Target sequence: MSRFFAIAALMSLAGAMPASAGINTLAYLQEVDNTSANAEVPGFSSMYDTWDLMIVVDAGDDWHSTYAFAETTGFYFYDYPNFVGDVPVPGLWSVFPASEYDSYYMNPEGLIAPLFFAQGPITFENHKEAEWYDDPPNGGAGVYAIARYTIPEGEYLYVDGWHTSVNSGGDIIPFHVDNSVPAPGSLLLLSMGSLAIRRRR

Starting antibody Fv, heavy and light variable domains: VH: QVQLVESGAEVKKPGSSVKVSCKASGGTSSKYSISWVRQAPGRGLEWMGRFKLSFGMANYAQNFPGRVTITADKSTSTVYMELRSLTSDDTAVYYCARQGKRNPFYVWGQGTMVTVSS VL: AIRMTQSPSTLSASVGDRVTITCRASQTVYRVLAWYQQKPGKAPKLLIYDASTLHSGVPSRFSGSGSGTEFTLTISSLQPDDFATYYCQQLKNAKSYTFGQGTRLEIK

Here is the predicted structure of the unmutated complex.
């Protein structure tokens, strides 16, 4: 079912109107500094790049759920061996620094907040897929990482999916992101605050 | 600046194999891949496979099942492509190309002509 | 494997013309697409990557656009040096890195 959902969302982007008015409308990939992993795995940061799937949640809204189909041109998604599952375990990071950069899913309410899976997680080689959610949704407005993907360095990562929010009323908000597009940090800041920031030059 | 220099032209008999080398010079990063692309006379470009230097791993195009092996010698900065069980359809120019971080094939070797004839 | 189809296969044009070459993918490649120029007897040369990003040293008369399955390469004012064969390439699927069949741009 989830595969057909993702495929249908991708194939219908040209034909379907997004139900995104007044709901978070921005997803993007943010590169994460993973050099702390070098303390456990020498050369980790030279072999892997780490990317967070970011979501912007509008004022008066809460993130509810995300479905994501992720694929890399690399050989596989990094999976920390032997213990750590599909959610962060921050208490282990001081002892096992590379486990911080495992590929996993996150809740805007916090790294230890409960996270639920409607589908998956499924990981197979260079393919990773899941549907995860918050219950009850209570993360509030903000900019959040909701998934972490660690892949071989210099490879492409693309994520297709959708998310829902309290304000979306059950309607999905489709997204497509890839790591060839710069994160909107400075550009978003310039566009949100004052157009005067962009024009001082 | 990065340069790729390939080994010289070769003439081969059907059924044999060929091994083409691609030596890199310049550049300071080990974070790249070397791809192999061939072009039959008067025809288009065909990707054969790549070797990712940081991982020491290769992946291959499906249209050369079991016929292609790509290896590297890091001490000489040289990547090799071996094509086995040659036929006349393998007569082509063989290019190596460097693929950097999220960039496509931004540096190419000069090409190696391989002629397969009886 | 993702099939890449270019059109036209051959294009005749004069210096100063605006030229557009299209590339269609059999399934979405998002923005993970490159354009190359090749002259006879020479290796291909990168023009554009990530669908629309101009490679360093490429003249600004070259531009790329598109996403998903439809892409275009445009030369805004054709110069004598631009008569060559042009290839698109998808880089979304690392197991096939498929090229289009090429478009030969000839002087009229």
């Amino acid at each position: 079912m989830s595969r057909f959902f993702a495929i249908a969302a991708l194939m219908s982007l040209a034909g379907a109107m997004p139900a995104s008015a007044g709901i978070n409308t921005l997803a993007y990939l943010q590169e994460v500094d993973n050099t702390s992993a070098n303390a456990e795995v020498p050369g980790f940061s030279s072999m892997y790049d780490t990317w967070d799937l970011m979501i912007v949640v509008d004022a008066g809204d809460d993130w509810h759920s995300t479905y994501a189909f992720a694929e890399t041109t690399g050989f596989y998604f990094y999976d920390y061996p032997n213990f750590v599952g599909d959610v962060p375990v921050p208490g282990l990071w001081s002892v096992f620094p590379a486990s911080e950069y495992d590929s996993y899913y996150m809740n805007p309410e916090g790294l230890i907040a409960p996270l639920f899976f409607a589908q998956g997680p499924i990981t197979f080689e260079n393919h990773k897929e899941a549907e995860w959610y918050d219950d009850p949704p209570n993360g509030g407005a903000g900019v959040y990482a909701i998934a972490r993907y660690t892949i071989p360095e210099g490879e492409y990562l693309y994520v297709d999916g959708w998310h829902t929010s309290v304000n979306s009323g059950g309607d999905i908000i489709p997204f497509h992101v890839d790591n060839s597009v710069p994160a909107p940090g400075s550009l978003l800041l310039l566009s949100m605050g004052s157009l005067a920031i962009r024009r001082r030059r | 600046q990065v340069q790729l220099v390939e080994s010289g032209a070769e003439v081969k008999k059907p059924g044999s194999s060929v091994k083409v080398s691609c030596k890199a010079s310049g550049g300071t990063s080990s974070k790249y891949s070397i791809s192999w692309v061939r072009q039959a006379p008067g025809r288009g470009l065909e990707w054969m496979g790549r070797f990712k230097l940081s991982f020491g791993m290769a992946n291959y195009a499906q249209n050369f099942p079991g016929r292609v092996t790509i290896t590297a010698d890091k001490s000489t900065s040289t990547v090799y492509m071996e094509l086995r069980s040659l036929t006349s359809d393998d007569t082509a120019v063989y290019y190596c190309a460097r693929q950097g971080k999220r960039n496509p094939f931004y540096v190419w070797g000069q090409g190696t002509m391989v002629t397969v004839s009886s | 494997a993702i099939r890449m189809t270019q059109s036209p296969s051959t294009l005749s044009a004069s210096v100063g013309d605006r030229v557009t070459i299209t590339c269609r993918a059999s399934q979405t490649v998002y923005r993970v697409l490159a354009w190359y120029q090749q002259k006879p007897g020479k290796a291909p040369k990168l023009l554009i990557y990530d669908a629309s990003t101009l490679h360093s040293g490429v003249p600004s008369r070259f531009s790329g656009s598109g996403s998903g399955t439809e892409f275009t390469l445009t030369i805004s004012s054709l110069q004598p040096d631009d008569f060559a064969t042009y290839y698109c390439q998808q880089l979304k699927n690392a197991k096939s890195y498929t090229f289009g069949q090429g478009t030969r741009l000839e002087i009229k």

The target was a PEP-CTERM sorting domain-containing protein from a Phycisphaeraceae bacterium. Its site included helical Ser46 and Met47, loops at Thr73–Tyr76, Glu153–Tyr156 and Asn179–Val181, and strand residues such as Tyr48, Pro152, Tyr158 and Asp160. Binder residues carry H: for heavy or L: for light, target residues have no prefix, and numbering runs sequentially along each chain.

In the starting design, CDR-H2 placed H:Arg50 and H:Lys52 against Glu155, H:Lys52 and H:Ser54 against Glu153, and H:Phe55 on a largely hydrophobic patch. H:Arg102 of CDR-H3 hydrogen-bonded to the target's backbone, while the light chain covered Tyr156 and Tyr158.

All structures, and all verdicts on whether binding rose, fell or held steady, came from computation rather than measurement. Each step mutated the baseline, meaning the best design up to that point.

In step 1, L:Ala94Ser was a large predicted loss for binding. The alanine, in CDR-L3, had packed against Thr73, and the serine variant could not be placed reliably on the target. A hydroxyl may be unwelcome at this small contact, although the structures did not explain so severe an effect.

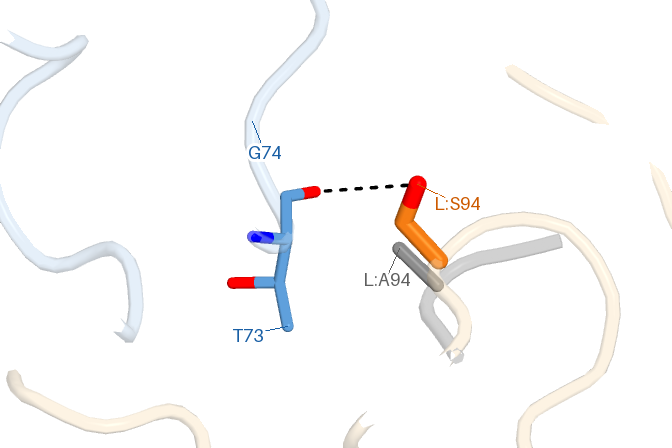
L:Ala94Ser near Thr73 and Gly74, with the old side chain in gray, the new one in orange and target residues in blue. In every panel, a dashed line is a polar contact in that particular model; the text goes by what most predictions agree on, which may be fewer bonds.

Step 2 brought H:Ser54Thr, and its computed consequence for complex formation was a steep loss. This CDR-H2 serine had lain against Glu153 and hydrogen-bonded to it, whereas the variant yielded no trustworthy complex. Threonine keeps the hydroxyl but branches at the beta carbon, so the extra methyl group was the likely difficulty.

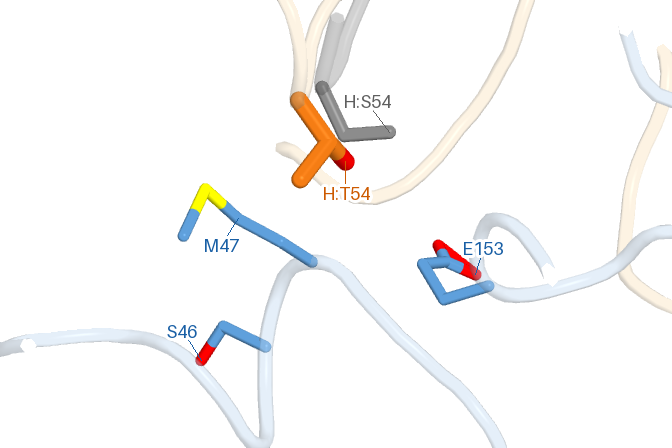
H:Ser54Thr with Ser46, Met47 and Glu153.

By the model's reckoning, the L:Lys92Ala variant of step 3 was a far weaker binder than the baseline. The CDR-L3 lysine had rested on Tyr158, and without it the binding arrangement became uncertain. Lysine's long hydrocarbon stem can cover an aromatic ring that alanine probably could not reach.

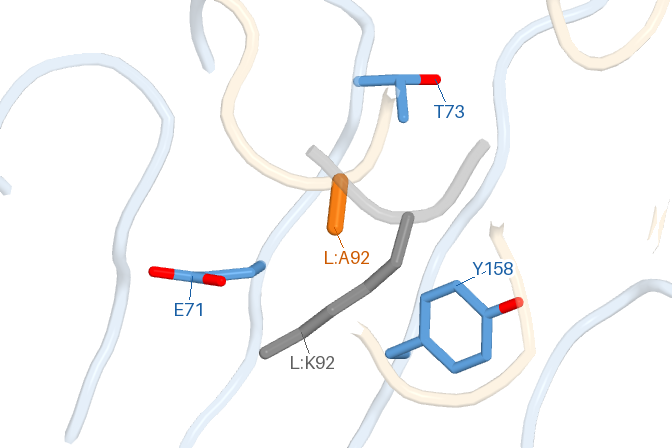
L:Lys92Ala with Glu71, Thr73 and Tyr158.

Predicted affinity following L:Tyr30Lys, in step 4, turned out lower. From CDR-L1, the tyrosine had packed against Tyr158, Asp160 and His176. No dependable complex emerged with lysine, which suggested that a positive charge near Asp160 was a poor substitute for a flat ring.

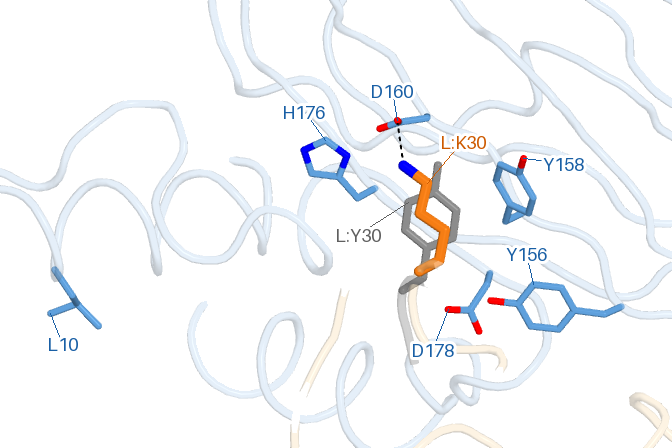
L:Tyr30Lys with Tyr158, Asp160 and His176.

In step 5, H:Phe55Trp made the antibody bind much worse in the model. The phenylalanine had nestled among Met47, Tyr48, Tyr76 and Pro152, but the tryptophan variant found no convincing fit. Both side chains are aromatic, so the larger indole probably exceeded the available room.

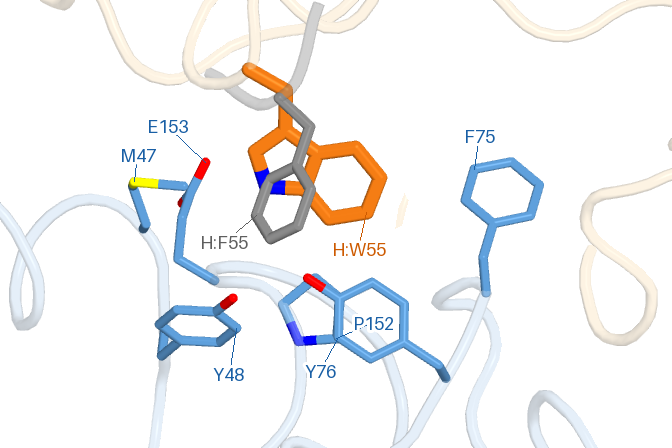
H:Phe55Trp among Met47, Tyr48, Phe75, Tyr76 and Pro152.

The computed outcome of L:Tyr97Phe in step 6 was a large improvement. The CDR-L3 tyrosine had only grazed Thr73, and phenylalanine made no persistent target contact. Elsewhere, L:Asp50 lost its packing on Ser180. These changes did not explain the gain, though removing a poorly satisfied hydroxyl beside the interface may have helped. L:Phe97 was carried forward in the new baseline.

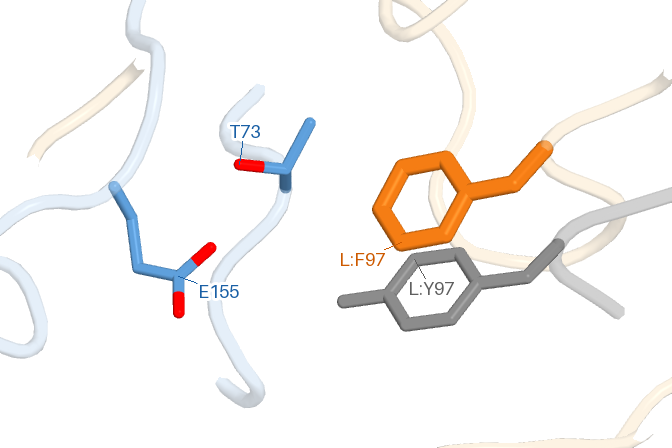
L:Tyr97Phe with Thr73 and Glu155.

In step 7, H:Arg50Phe was a heavy predicted loss for binding. The CDR-H2 arginine had formed a salt bridge with Glu155 and a hydrogen bond to the Thr73 backbone, linking two target loops. Phenylalanine can supply neither interaction, which plausibly explained why no credible complex was found.

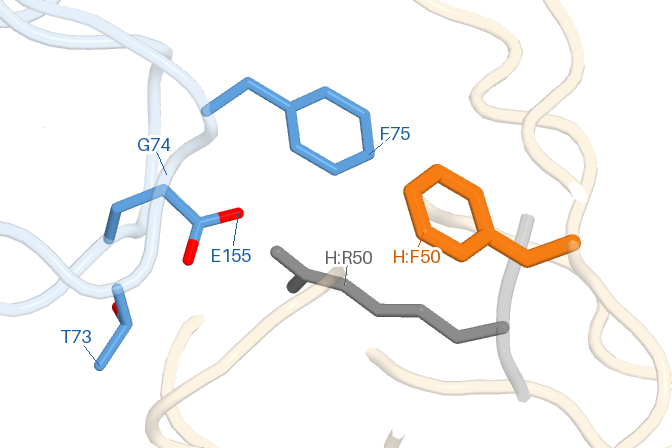
H:Arg50Phe with Thr73, Phe75 and Glu155.

Step 8 introduced H:Phe55Leu, with little computed consequence for complex formation. In this baseline the phenylalanine touched Met47, Tyr48, Phe75, Tyr76 and Pro152. Leucine let go of the tyrosines but kept the rest, and H:Lys52 gained packing on Pro152. Together with the tryptophan result, this suggested that the patch needed a moderately sized hydrophobic group, with or without a ring. The baseline kept phenylalanine.

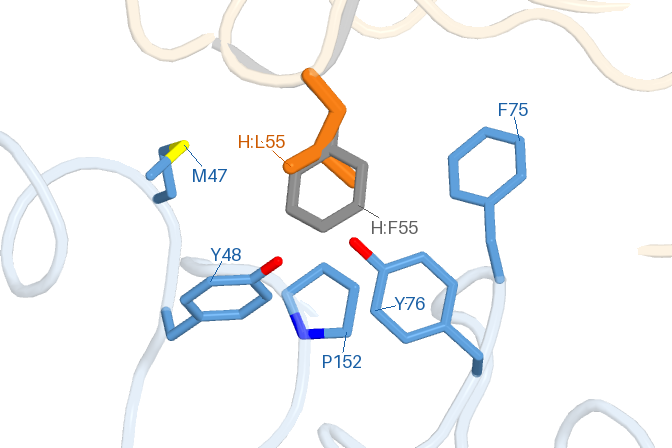
H:Phe55Leu among Met47, Tyr48, Phe75, Tyr76 and Pro152.

As modelled in step 9, the L:Ala94Asp variant was a weaker binder than the baseline. Aspartate still packed on Thr73, while H:Lys52 reached Pro152 and H:Asn103 hydrogen-bonded to Glu155. However, H:Lys101 left Gly154, and L:Tyr30 lost a hydrogen bond it had made to Asp160 in the baseline. Both polar replacements for L:Ala94 had fared poorly, pointing to a preference for a small nonpolar side chain.

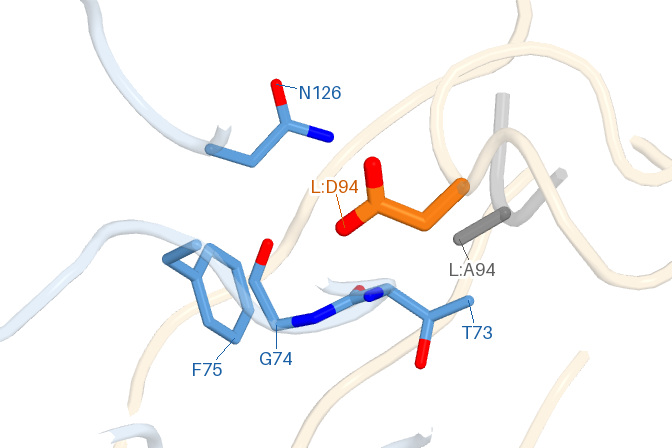
L:Ala94Asp with Thr73, Gly74 and Phe75.

Predicted affinity after L:Tyr30His, in step 10, was essentially unchanged. Histidine stayed against Tyr158 and hydrogen-bonded to Tyr156, giving up tyrosine's contacts with Asp160 and His176. H:Lys52 again gained Pro152, and H:Lys101 lost Gly154. Unlike lysine, histidine offered a flat ring with hydrogen-bonding ability, which apparently sufficed. The mutation was not retained.

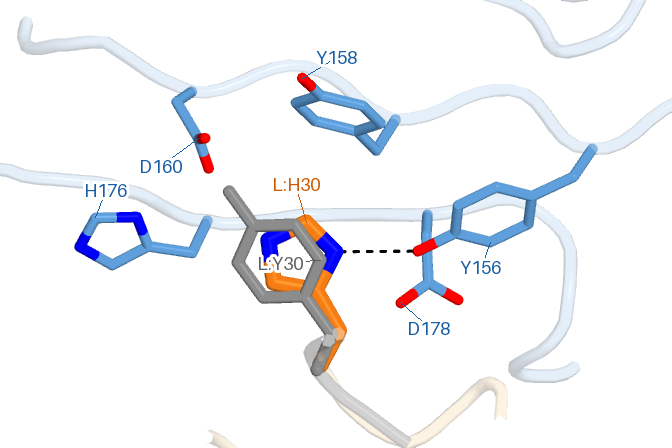
L:Tyr30His with Tyr156, Tyr158, Asp160 and His176.

In step 11, L:Asp50Tyr left the antibody binding about as well as before in the model. The CDR-L2 aspartate had only brushed Ser180, whereas tyrosine packed against it. H:Lys52 picked up Pro152, but H:Lys101 lost Gly154 and L:Lys95 lost its salt bridge with Glu125. Tolerance of such different side chains suggested a permissive position, and aspartate stayed.

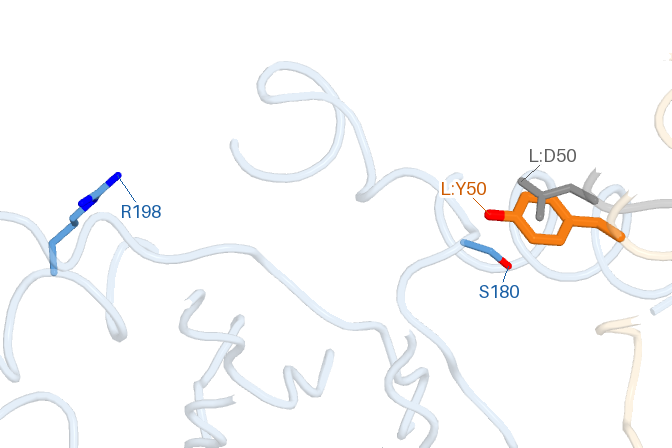
L:Asp50Tyr with Ser180 and Arg198.

The computed outcome of L:Lys92Leu in step 12 was a loss. Leucine preserved the packing on Tyr158 and added Tyr156, while H:Arg102 gained a hydrogen bond to Asn179, so the contacts alone did not account for the decline. Since alanine had also fallen short, lysine's length or its positive charge near an acidic surface probably mattered.

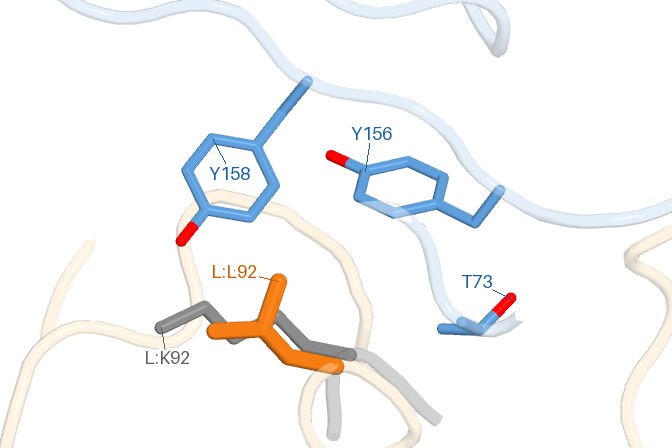
L:Lys92Leu with Thr73, Tyr156 and Tyr158.

In step 13, L:Tyr30Trp was a predicted loss for binding. Tryptophan kept Tyr158 but lay against Glu71 and Tyr156 in place of Asp160 and His176, forfeiting the hydrogen bond to Asp160. L:Lys92 also came off Tyr158 and formed a salt bridge with Glu71. The bulky indole seemed to disturb its neighbor, and the variants at L:Tyr30 collectively favored a single polar aromatic ring.

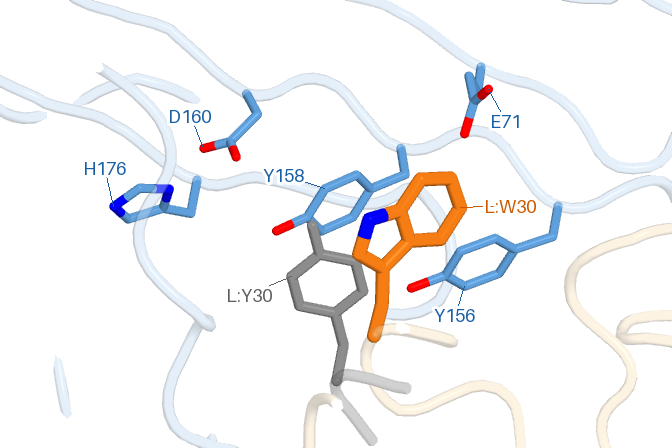
L:Tyr30Trp with Glu71, Tyr156, Tyr158, Asp160 and His176.

Step 14 tested H:Ser54Val, and the modelled effect on complex formation was a loss. Valine packed on Met47 and abandoned Glu153, to which it could offer no side-chain hydrogen bond. L:Asp50 regained Ser180, while H:Lys101 lost Gly154. Threonine had done poorly even with a hydroxyl, so the beta branching common to both replacements was a plausible shared problem.

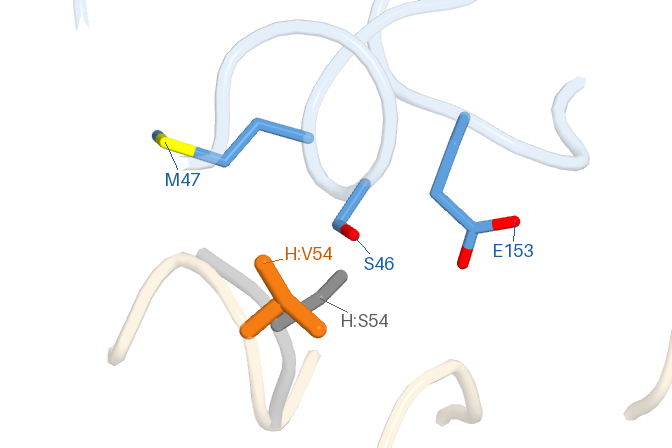
H:Ser54Val with Ser46, Met47 and Glu153.

By the model's estimate, the L:Arg31Asn variant of step 15 bound more weakly than the baseline. The CDR-L1 arginine had made a salt bridge with Asp178 and a hydrogen bond to Ser180. Asparagine made only glancing contact with Tyr156 and Ser180, and was presumably too short, as well as lacking the charge, to take over that role.

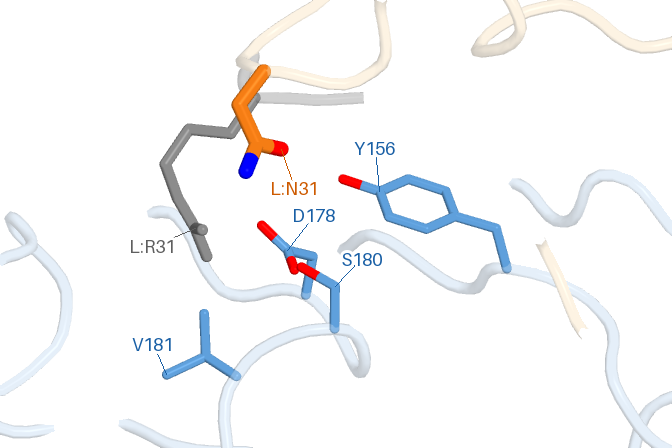
L:Arg31Asn with Tyr156, Asp178 and Ser180.

Computed affinity following L:Thr53Val, in step 16, came out about the same. Neither residue at this CDR-L2 position touched the target consistently, and no contacts changed elsewhere. Exchanging a hydroxyl for a methyl group evidently mattered little here, and threonine was kept.

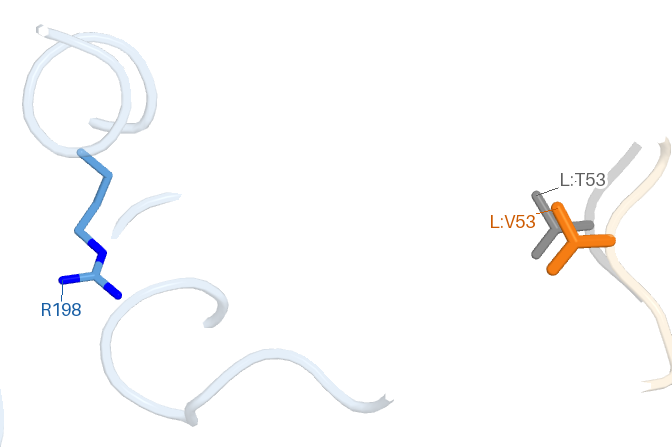
L:Thr53Val with Arg198.

In step 17, L:Val32Ala made the antibody bind better in the model. Both valine and alanine packed against Tyr156 from CDR-L1. With the smaller residue, L:Asp50 settled onto Ser180 and H:Lys101 lost Gly154, but those same shifts had accompanied a decline in step 14 and so explained little. Trimming the side chain may have eased crowding against Tyr156 while preserving the contact. L:Ala32 joined the baseline.

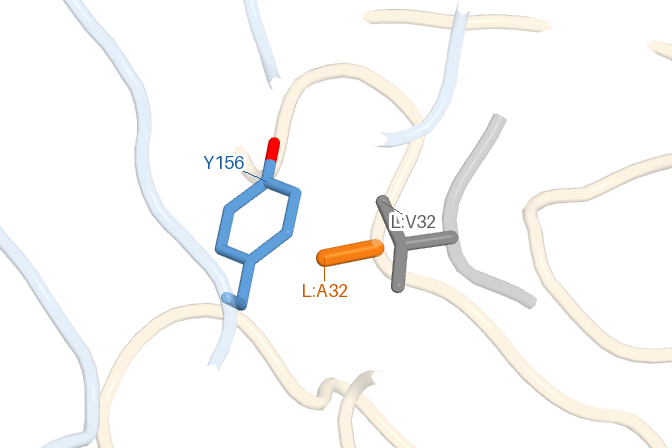
L:Val32Ala with Tyr156.

The best design overall combined L:Tyr97Phe and L:Val32Ala. It had a confidently modelled interface and was predicted to bind far better than the starting antibody.

Final sequence: VH: QVQLVESGAEVKKPGSSVKVSCKASGGTSSKYSISWVRQAPGRGLEWMGRFKLSFGMANYAQNFPGRVTITADKSTSTVYMELRSLTSDDTAVYYCARQGKRNPFYVWGQGTMVTVSS VL: AIRMTQSPSTLSASVGDRVTITCRASQTVYRALAWYQQKPGKAPKLLIYDASTLHSGVPSRFSGSGSGTEFTLTISSLQPDDFATYYCQQLKNAKSFTFGQGTRLEIK

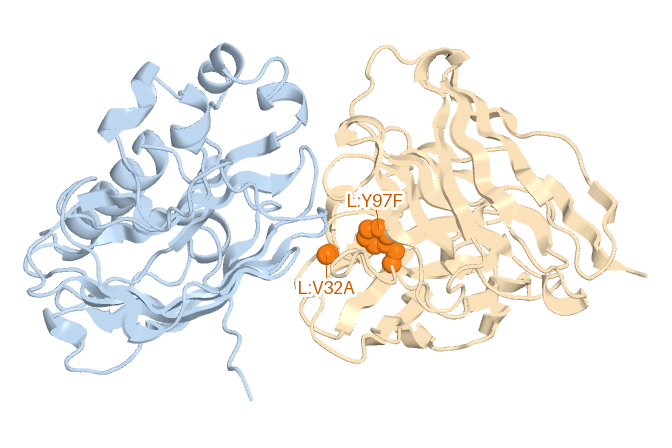
The whole final complex, with the target in pale blue, the binder in pale orange, and L:Ala32 and L:Phe97 as orange spheres.

On the heavy chain, the predictions favored positive charge facing the target's acidic loop: H:Arg50 for Glu155 and the Thr73 backbone, and a small, unbranched hydrogen-bond donor, H:Ser54, for Glu153. The patch around Met47, Phe75 and Pro152 suited a medium hydrophobic side chain, either H:Phe55 or leucine. H:Lys52, which bridged both glutamates, and H:Arg102, which bonded to the backbone at Gly154 and Asn179, also remained in the interface, although neither was tested by mutation.

On the light chain, the predictions favored a single polar ring, L:Tyr30 or histidine, beside Tyr158, together with the long, basic L:Lys92. L:Arg31 was preferred to asparagine near Asp178 and Ser180, though its contacts did not persist in the final model. Small nonpolar residues did best against the target at L:Ala32, on Tyr156, and L:Ala94, on Thr73, and L:Phe97 was better without a hydroxyl. L:Asp50 and L:Thr53 tolerated the replacements tried.

The changes to avoid, according to these predictions, were tryptophan at H:Phe55 or L:Tyr30, lysine at L:Tyr30, beta branching at H:Ser54, polar groups at L:Ala94, and neutral replacements for H:Arg50, L:Arg31 or L:Lys92. Both computed gains came from removing a little material while leaving the charged and aromatic anchors in place.